# Mutating a nanobody against acyl carrier protein

The target was acyl carrier protein from Enterobacterales: MDEVKDKVVGILVGNFGLNEEKVKENNDLESLGVDSIITIEIQLDLERAFNIKIPDGDILTNFTVLDISTYIKNKG

The starting nanobody, numbered sequentially along its chain: QVQLQESGGGLVQAGGSLRLSCAASAATSSIYMLGWYRQAPGKERAAAAAATDGLPPIAADSVKGRFTISRDNAKNTVYLQMNSLKPEDTAVYYCAARLSRRNLGYYWGQGTQVTVSS

This is the structural model for those sequences.
Amino acid sequence: MDEVKDKVVGILVGNFGLNEEKVKENNDLESLGVDSIITIEIQLDLERAFNIKIPDGDILTNFTVLDISTYIKNKG
Amino acid sequence: QVQLQESGGGLVQAGGSLRLSCAASAATSSIYMLGWYRQAPGKERAAAAAATDGLPPIAADSVKGRFTISRDNAKNTVYLQMNSLKPEDTAVYYCAARLSRRNLGYYWGQGTQVTVSS
């Protein structure tokens, strides 16, 4: 059970309405309709959820849920 | 359901300034995000700046410090102040709107041409 990944999935699906199956299949953010503006919105939600700082541009549109989860784990 | 009307484009010398405006006509709902995208010749449309409810203004790295986005929620109008313009800023500038954060669909204006001569 990967608690970080589960929480990231919850944010992407719950807050941004991304397709849950495609997120869990590790599709990149760009293929899910996320552009560079929306990645900033996602970063802000991630900062609040995990109590971390994410410089603008650190989460890229070619990131997957696994890439985001790994990024967050390396911050903690 | 949302109509976007851009204005303020034109021809300007490098180093000059322009101010773009975009009036959004929506029924009665507030608009979650109003922003500016641009498409340079031979390139794909890319984000320039966004004004999103509850978030600080966002600007692409290529325009940070030069472009300032501001928003008048009472008028559903967004402005882009473009300073220190470069020939690379030459593009069609499109106003964009998202009605909610859970819907990634954009509404688009017809675009306004900005041409920066050297």

All structures and binding outcomes here were predicted by computer, and none was measured experimentally.

## 1. R101N and L104I

The first mutant changed two residues in the binder's CDR3 loop. R101 had packed against the target's F16 and formed a salt bridge with its D45, while L104 had rested on the target's L18, G33 and I38.

The modelled interface deteriorated, so the starting design remained the template, the best design so far on which each mutant was built. I104 kept the leucine's partners, but N101 only grazed N15 and F16. The binder also lost a salt bridge from K64 to the target's D56 and a hydrogen bond from R102 to the backbone of the target's V13. Asparagine is short and neutral, so losing the bridge to D45 was a plausible cause, although the paired mutations could not be judged separately.

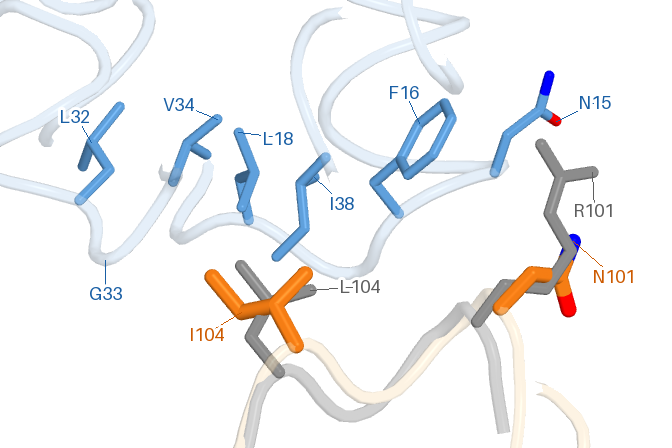
R101N and L104I near the target's N15, F16, L18 and I38, with old side chains in gray, new ones in orange and target residues in blue. Here and below, any dashes link polar atoms that lie close in one sampled model; the text follows the consensus of the predictions, so the two can differ.

## 2. T52V

In CDR2, the binder's T52 had made only glancing contact with the target's E41. Replacing it with valine improved the modelled interface, and this mutant became the template.

V52 packed against E41. Valine has nearly the shape of threonine, with a methyl group in place of the hydroxyl. Glutamate carries nonpolar methylene groups behind its charged tip, and the valine probably made a better partner for that part of the side chain.

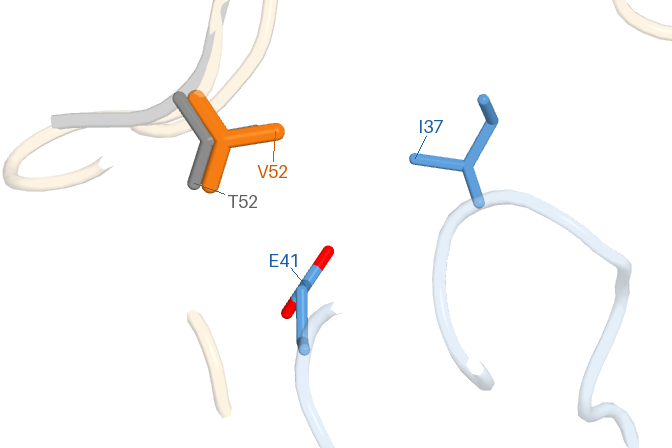
T52V beside the target's I37 and E41.

## 3. Y32G

Y32G removed a CDR1 side chain that had both packed on the target's E41 and hydrogen-bonded to it. The result was a poorer modelled interface, and the tyrosine stayed.

G32 had no stable contact with the target. Elsewhere, the binder's R101 gained a salt bridge to E41, while its D61 came close to the like-charged D56 of the target. The new bridge evidently did not compensate, which suggested that position 32 needed a side chain able to reach E41.

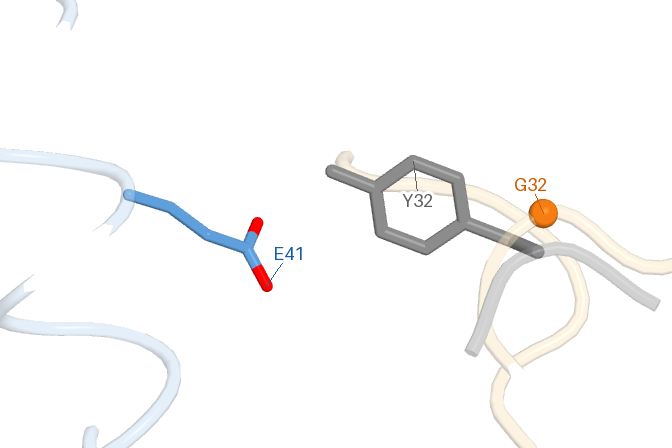
Y32G and the target's E41.

## 4. V52E

This mutant put glutamate in place of the binder's V52, which had packed on the target's E41. The modelled interface deteriorated, and valine was retained.

E52 still lay against E41, but now two negative charges were close together, and the hydrogen bond from the binder's Y32 to E41 disappeared. Repulsion probably cost something directly and also disturbed the neighbouring bond.

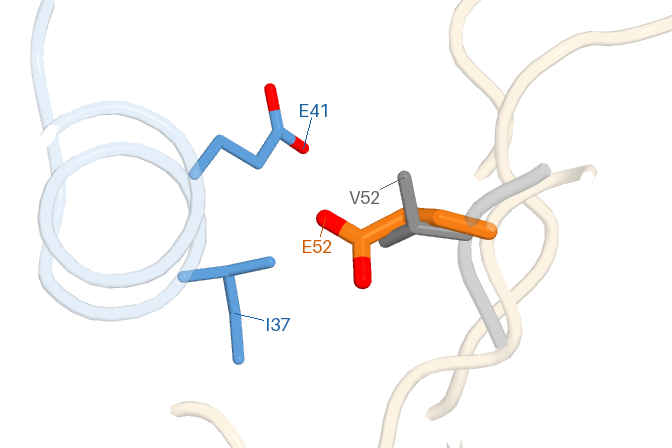
V52E next to the target's I37 and E41.

## 5. R101Y and R102K

Both adjacent arginines of CDR3 were replaced. R101 had contacted the target's F16 and D45, and R102 had packed on F16 while hydrogen-bonding to the backbone of V13 and G14.

A large deterioration of the modelled interface followed, and neither mutation was kept. Y101 packed on the target's N15 and F16 but had no charge to offer D45. K102 merely brushed N15, F16 and G17, without the backbone bonds. The binder's M33 gained packing on the target's I37, apparently too little to offset the lost polar contacts. How the damage divided between the mutations was unclear.

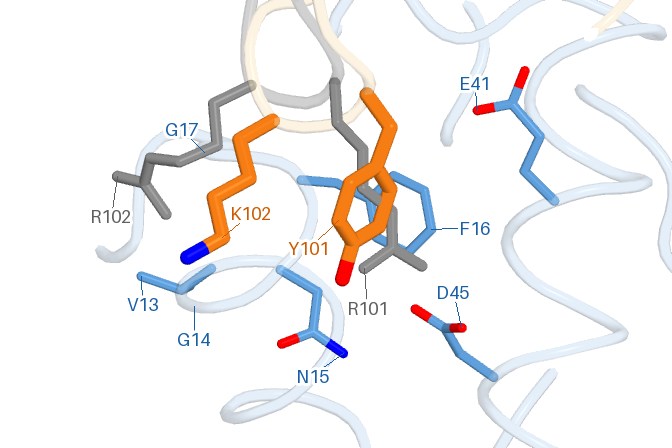
R101Y and R102K with the target's V13 to G17, E41 and D45.

## 6. L104F

The binder's L104, seated against the target's L18, G33 and I38, was changed to phenylalanine. This left the modelled interface worse than the template's, so leucine remained.

F104 kept those partners and also reached V34, so the contacts alone did not explain the loss. One possibility was that a broad, rigid ring fitted this patch less comfortably than a branched aliphatic side chain. Touching more of the target did not guarantee a better prediction.

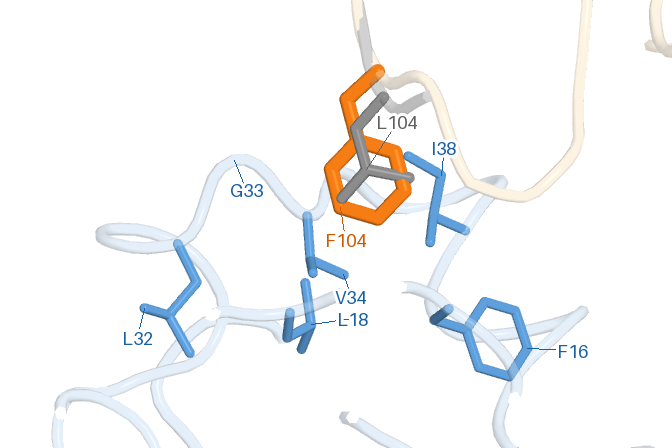
L104F among the target's L18, G33, V34 and I38.

## 7. V52I and L55R

Two CDR2 residues changed together: V52, which had packed on the target's E41, and L55, which had packed on E41 and L44. The modelled interface deteriorated sharply, and the template stood.

I52 still packed on E41. R55 kept the contact with L44 and formed a salt bridge to D45, but it also approached the target's positively charged R48. That repulsion may have outweighed the bridge, though the extra bulk of isoleucine could also have contributed. A charged side chain has to suit all the charges around it.

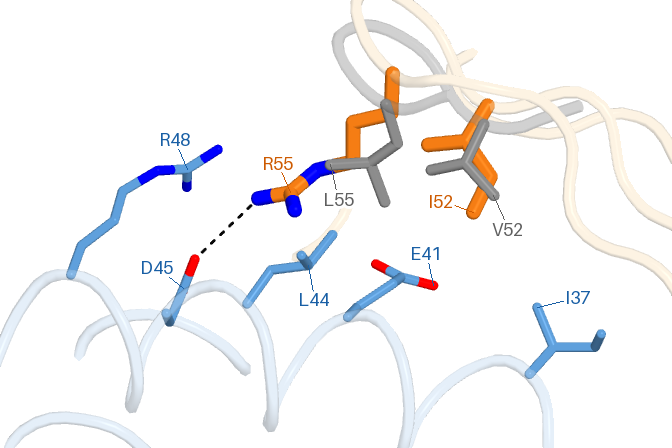
V52I and L55R facing the target's E41, L44, D45 and R48.

## 8. R101N and L104S

Asparagine again replaced the binder's R101, the partner of the target's F16 and D45. This time serine replaced L104, which had covered the target's L18, G33 and I38.

Here the modelled interface deteriorated severely, and both mutations were discarded. The mutant could not be placed on the target with confidence, so no new contacts could be assigned. Giving up a positive charge and a hydrophobic side chain at once probably left CDR3 with too little to hold it in place.

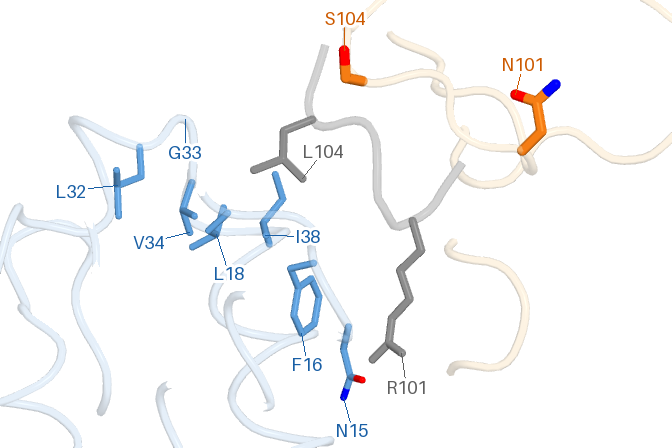
R101N and L104S, laid onto the earlier design's pose, near the target's F16, L18, G33 and I38.

## 9. Y106F

Y106F removed just a hydroxyl group from CDR3. The tyrosine had hydrogen-bonded to the target's D35 and packed on D35 and I38.

The modelled interface deteriorated, and Y106 was kept. F106 still lay on I38 but lost its contact with D35. Because the ring was unchanged, the comparison pointed to the hydroxyl's bond with the aspartate as a useful part of the interface.

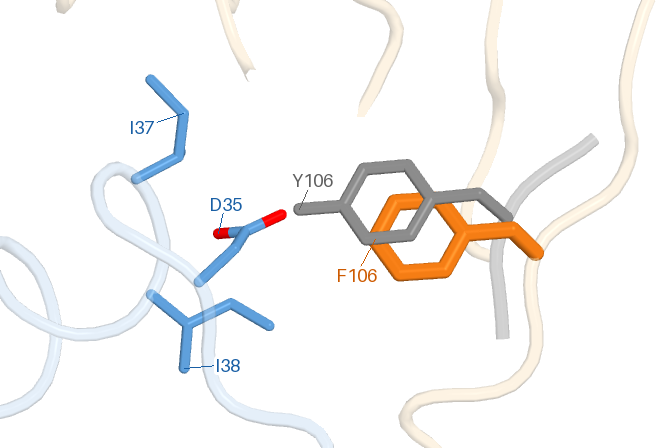
Y106F beside the target's D35, I37 and I38.

## 10. L55Y and R102P

This mutant altered both CDR2 and CDR3. The binder's L55 had packed on the target's E41 and L44, and its R102 had touched F16 and bonded to the backbone of V13 and G14.

The modelled interface came out far worse, leaving the template unchanged. No reliable binding pose emerged, so any explanation was tentative. Proline cannot donate hydrogen bonds and restricts a loop's shape, while tyrosine may have been too bulky at position 55. Either or both could have been responsible.

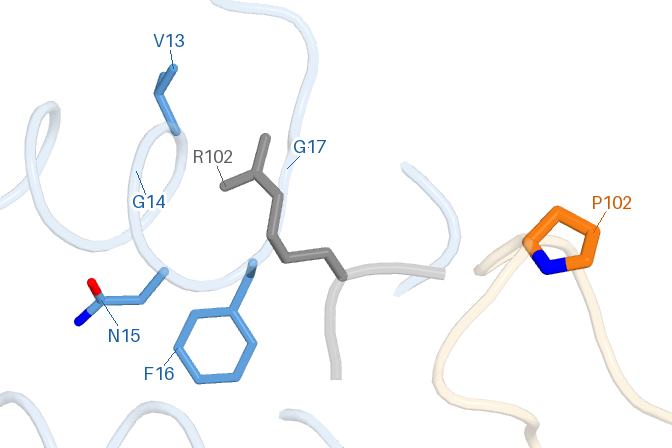
R102P, laid onto the earlier design's pose, beside the target's V13 to G17.

## 11. L55V

The binder's L55, in contact with the target's E41 and L44, was shortened to valine. The modelled interface improved, and the template now carried both T52V and L55V.

V55 packed on L44 and no longer on E41. The lost contact did not itself explain the gain. Perhaps a compact hydrophobic residue served L44 while leaving more room around E41, a reading consistent with the poor results of the mutants carrying arginine or tyrosine here.

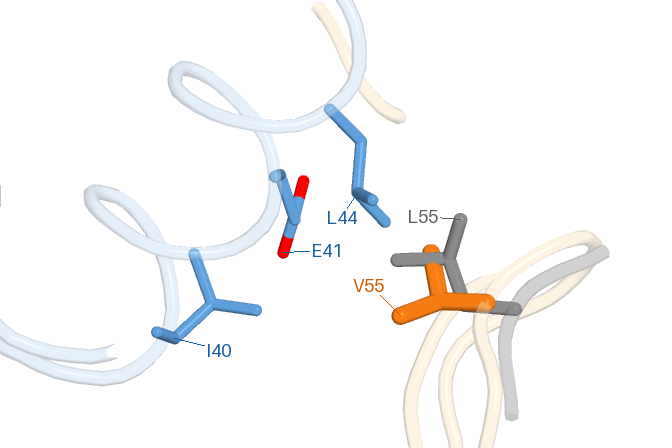
L55V near the target's I40, E41 and L44.

## 12. L104Y

Tyrosine was tried in place of the binder's L104, which had packed on the target's L18, G33 and I38. The deterioration in the modelled interface was large, and the mutation was dropped.

Y104 kept that packing and added a hydrogen bond to the backbone of the target's F16, while the binder's Y37 gained packing on the target's D35. These contacts did not account for the outcome. Together with L104F, however, the result suggested that aromatic rings suited this position poorly.

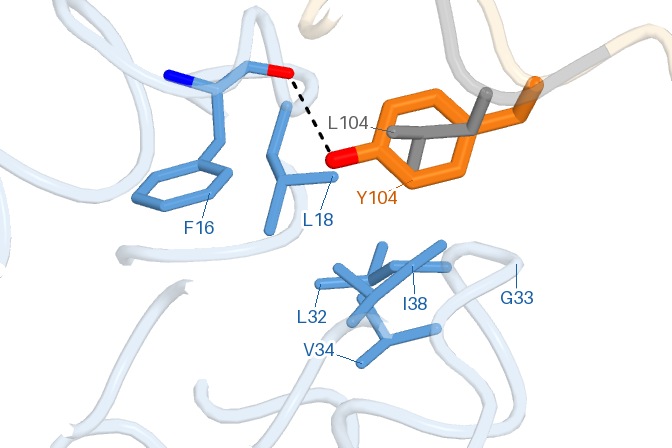
L104Y with the target's F16, L18, G33 and I38.

## 13. R102Y

R102Y replaced the binder arginine that had packed on the target's F16 and hydrogen-bonded to the backbone of V13 and G14. The modelled interface deteriorated, so arginine stayed.

Y102 packed only on the target's N15. In this template, the lost backbone bonds and F16 contact may have mattered, or the rigid ring may have fitted badly where a flexible side chain had been.

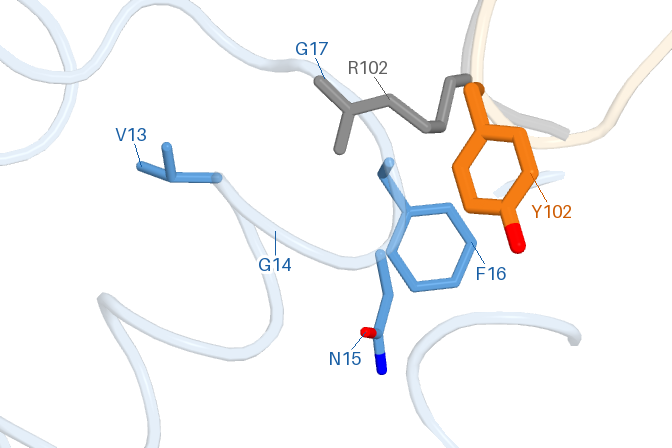
R102Y alongside the target's V13 to G17.

## 14. R101K and L104I

The binder's R101 had packed on the target's F16 and bridged to D45, but in this template it also lay near the like-charged R48. It was changed to lysine, and L104, on the target's L18, G33 and I38, was changed to isoleucine.

Together these mutations improved the modelled interface, and both entered the template. K101 kept the F16 contact and the D45 bridge without the close approach to R48, and I104 kept the leucine's partners. The gain came even though the binder's R102 lost its V13 bond and F16 packing.

Relief of repulsion was a plausible reason, but neither mutation was tested alone. L104I had also appeared in the first mutant, with neutral N101 and on an earlier template. The contrast supported the value of a positive charge facing D45.

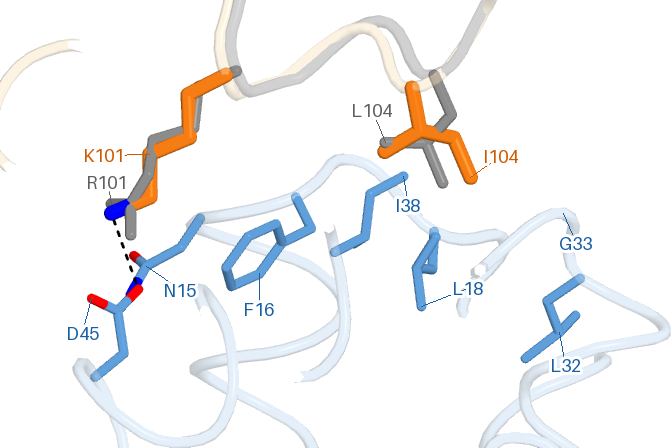
R101K and L104I near the target's F16, L18, I38 and D45.

## 15. R102E

R102E reversed the charge of a binder residue whose remaining contact was a hydrogen bond to the backbone of the target's G14. The modelled interface was essentially unchanged, and the template kept its arginine.

E102 lost that bond and only skimmed N15, F16 and G17. By this stage position 102 apparently contributed little. Tyrosine had been costly when the arginine was more fully engaged, so the tolerance might have depended on the template as well as on the replacement.

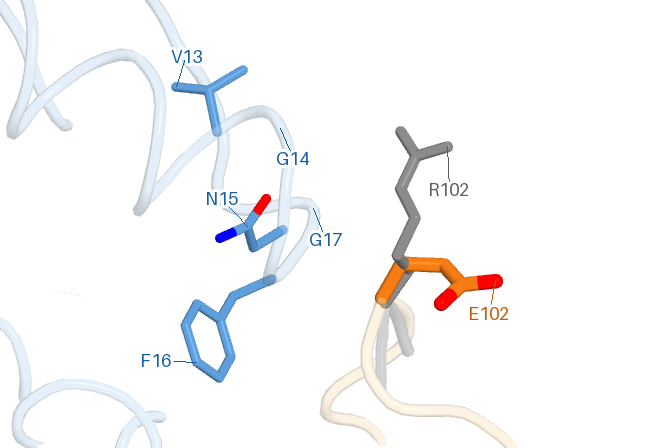
R102E beside the target's V13 to G17.

## 16. Y32H

Histidine replaced the binder's Y32, which had packed on and hydrogen-bonded to the target's E41. The modelled interface held about level, and the mutation was not adopted.

H32 preserved the hydrogen bond without the packing. Since glycine had lost both and fared worse, the bond to E41 seemed the more important of the tyrosine's roles.

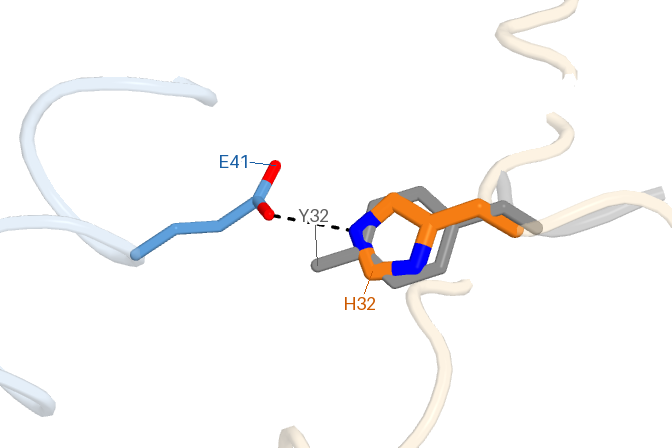
Y32H facing the target's E41.

## 17. A50L

In CDR2, the binder's A50, which had packed on the target's I37, was enlarged to leucine. The modelled interface deteriorated greatly, and alanine was retained.

L50 also packed on I37, so the contacts gave no direct explanation. The binder's A47 and I58 already lay against that isoleucine, and a larger side chain probably crowded a space suited to a methyl group.

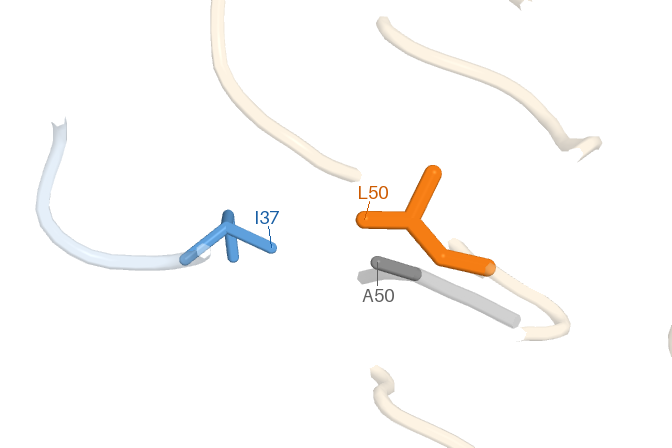
A50L against the target's I37.

## The best design and what the target favored

The best design came from mutant 14 and carried T52V, L55V, R101K and L104I. Its modelled interface was confidently predicted and much improved over the start.

Its sequence was: QVQLQESGGGLVQAGGSLRLSCAASAATSSIYMLGWYRQAPGKERAAAAAAVDGVPPIAADSVKGRFTISRDNAKNTVYLQMNSLKPEDTAVYYCAARLSKRNIGYYWGQGTQVTVSS

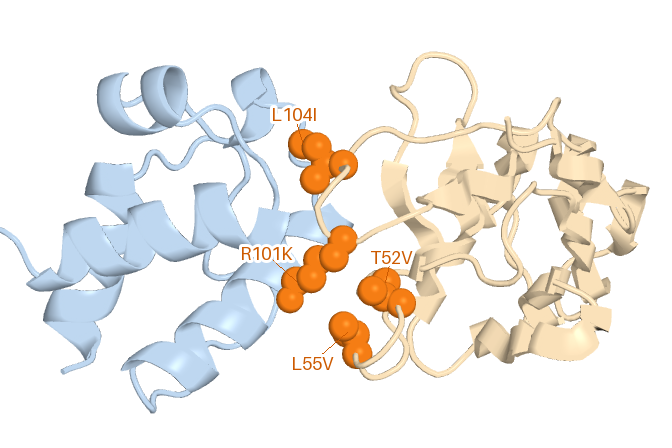
The whole final complex, with the target in pale blue, the binder in pale orange and the side chains that differ from the start as orange spheres.

The predictions favored polar partners for the target's acidic residues. D35 took hydrogen bonds from the binder's Y37 and Y106, and the hydroxyl of Y106 was worth keeping. E41 took a salt bridge from the binder's R98, packing from V52 and a hydrogen bond from tyrosine or histidine at position 32. D45 was best served by a positive residue at binder position 101, with lysine staying clear of the target's R48. The binder's Y37 and R98, like its A47 and I58, were never mutated, so their roles were inferred from contacts alone.

On the target's hydrophobic surface, the predictions favored modest aliphatic side chains: alanine at binder position 50 against I37, valine at 55 against L44, and leucine or isoleucine at 104 against L18, G33 and I38. They disfavored extra bulk at 50, aromatic rings at 104 and a negative charge beside the target's E41. Mutants that put arginine at 55, near the target's R48, or removed the charge at 101 also fared badly, though always with a second mutation present. Overall, the models favored a close fit and compatible charges over additional contacts.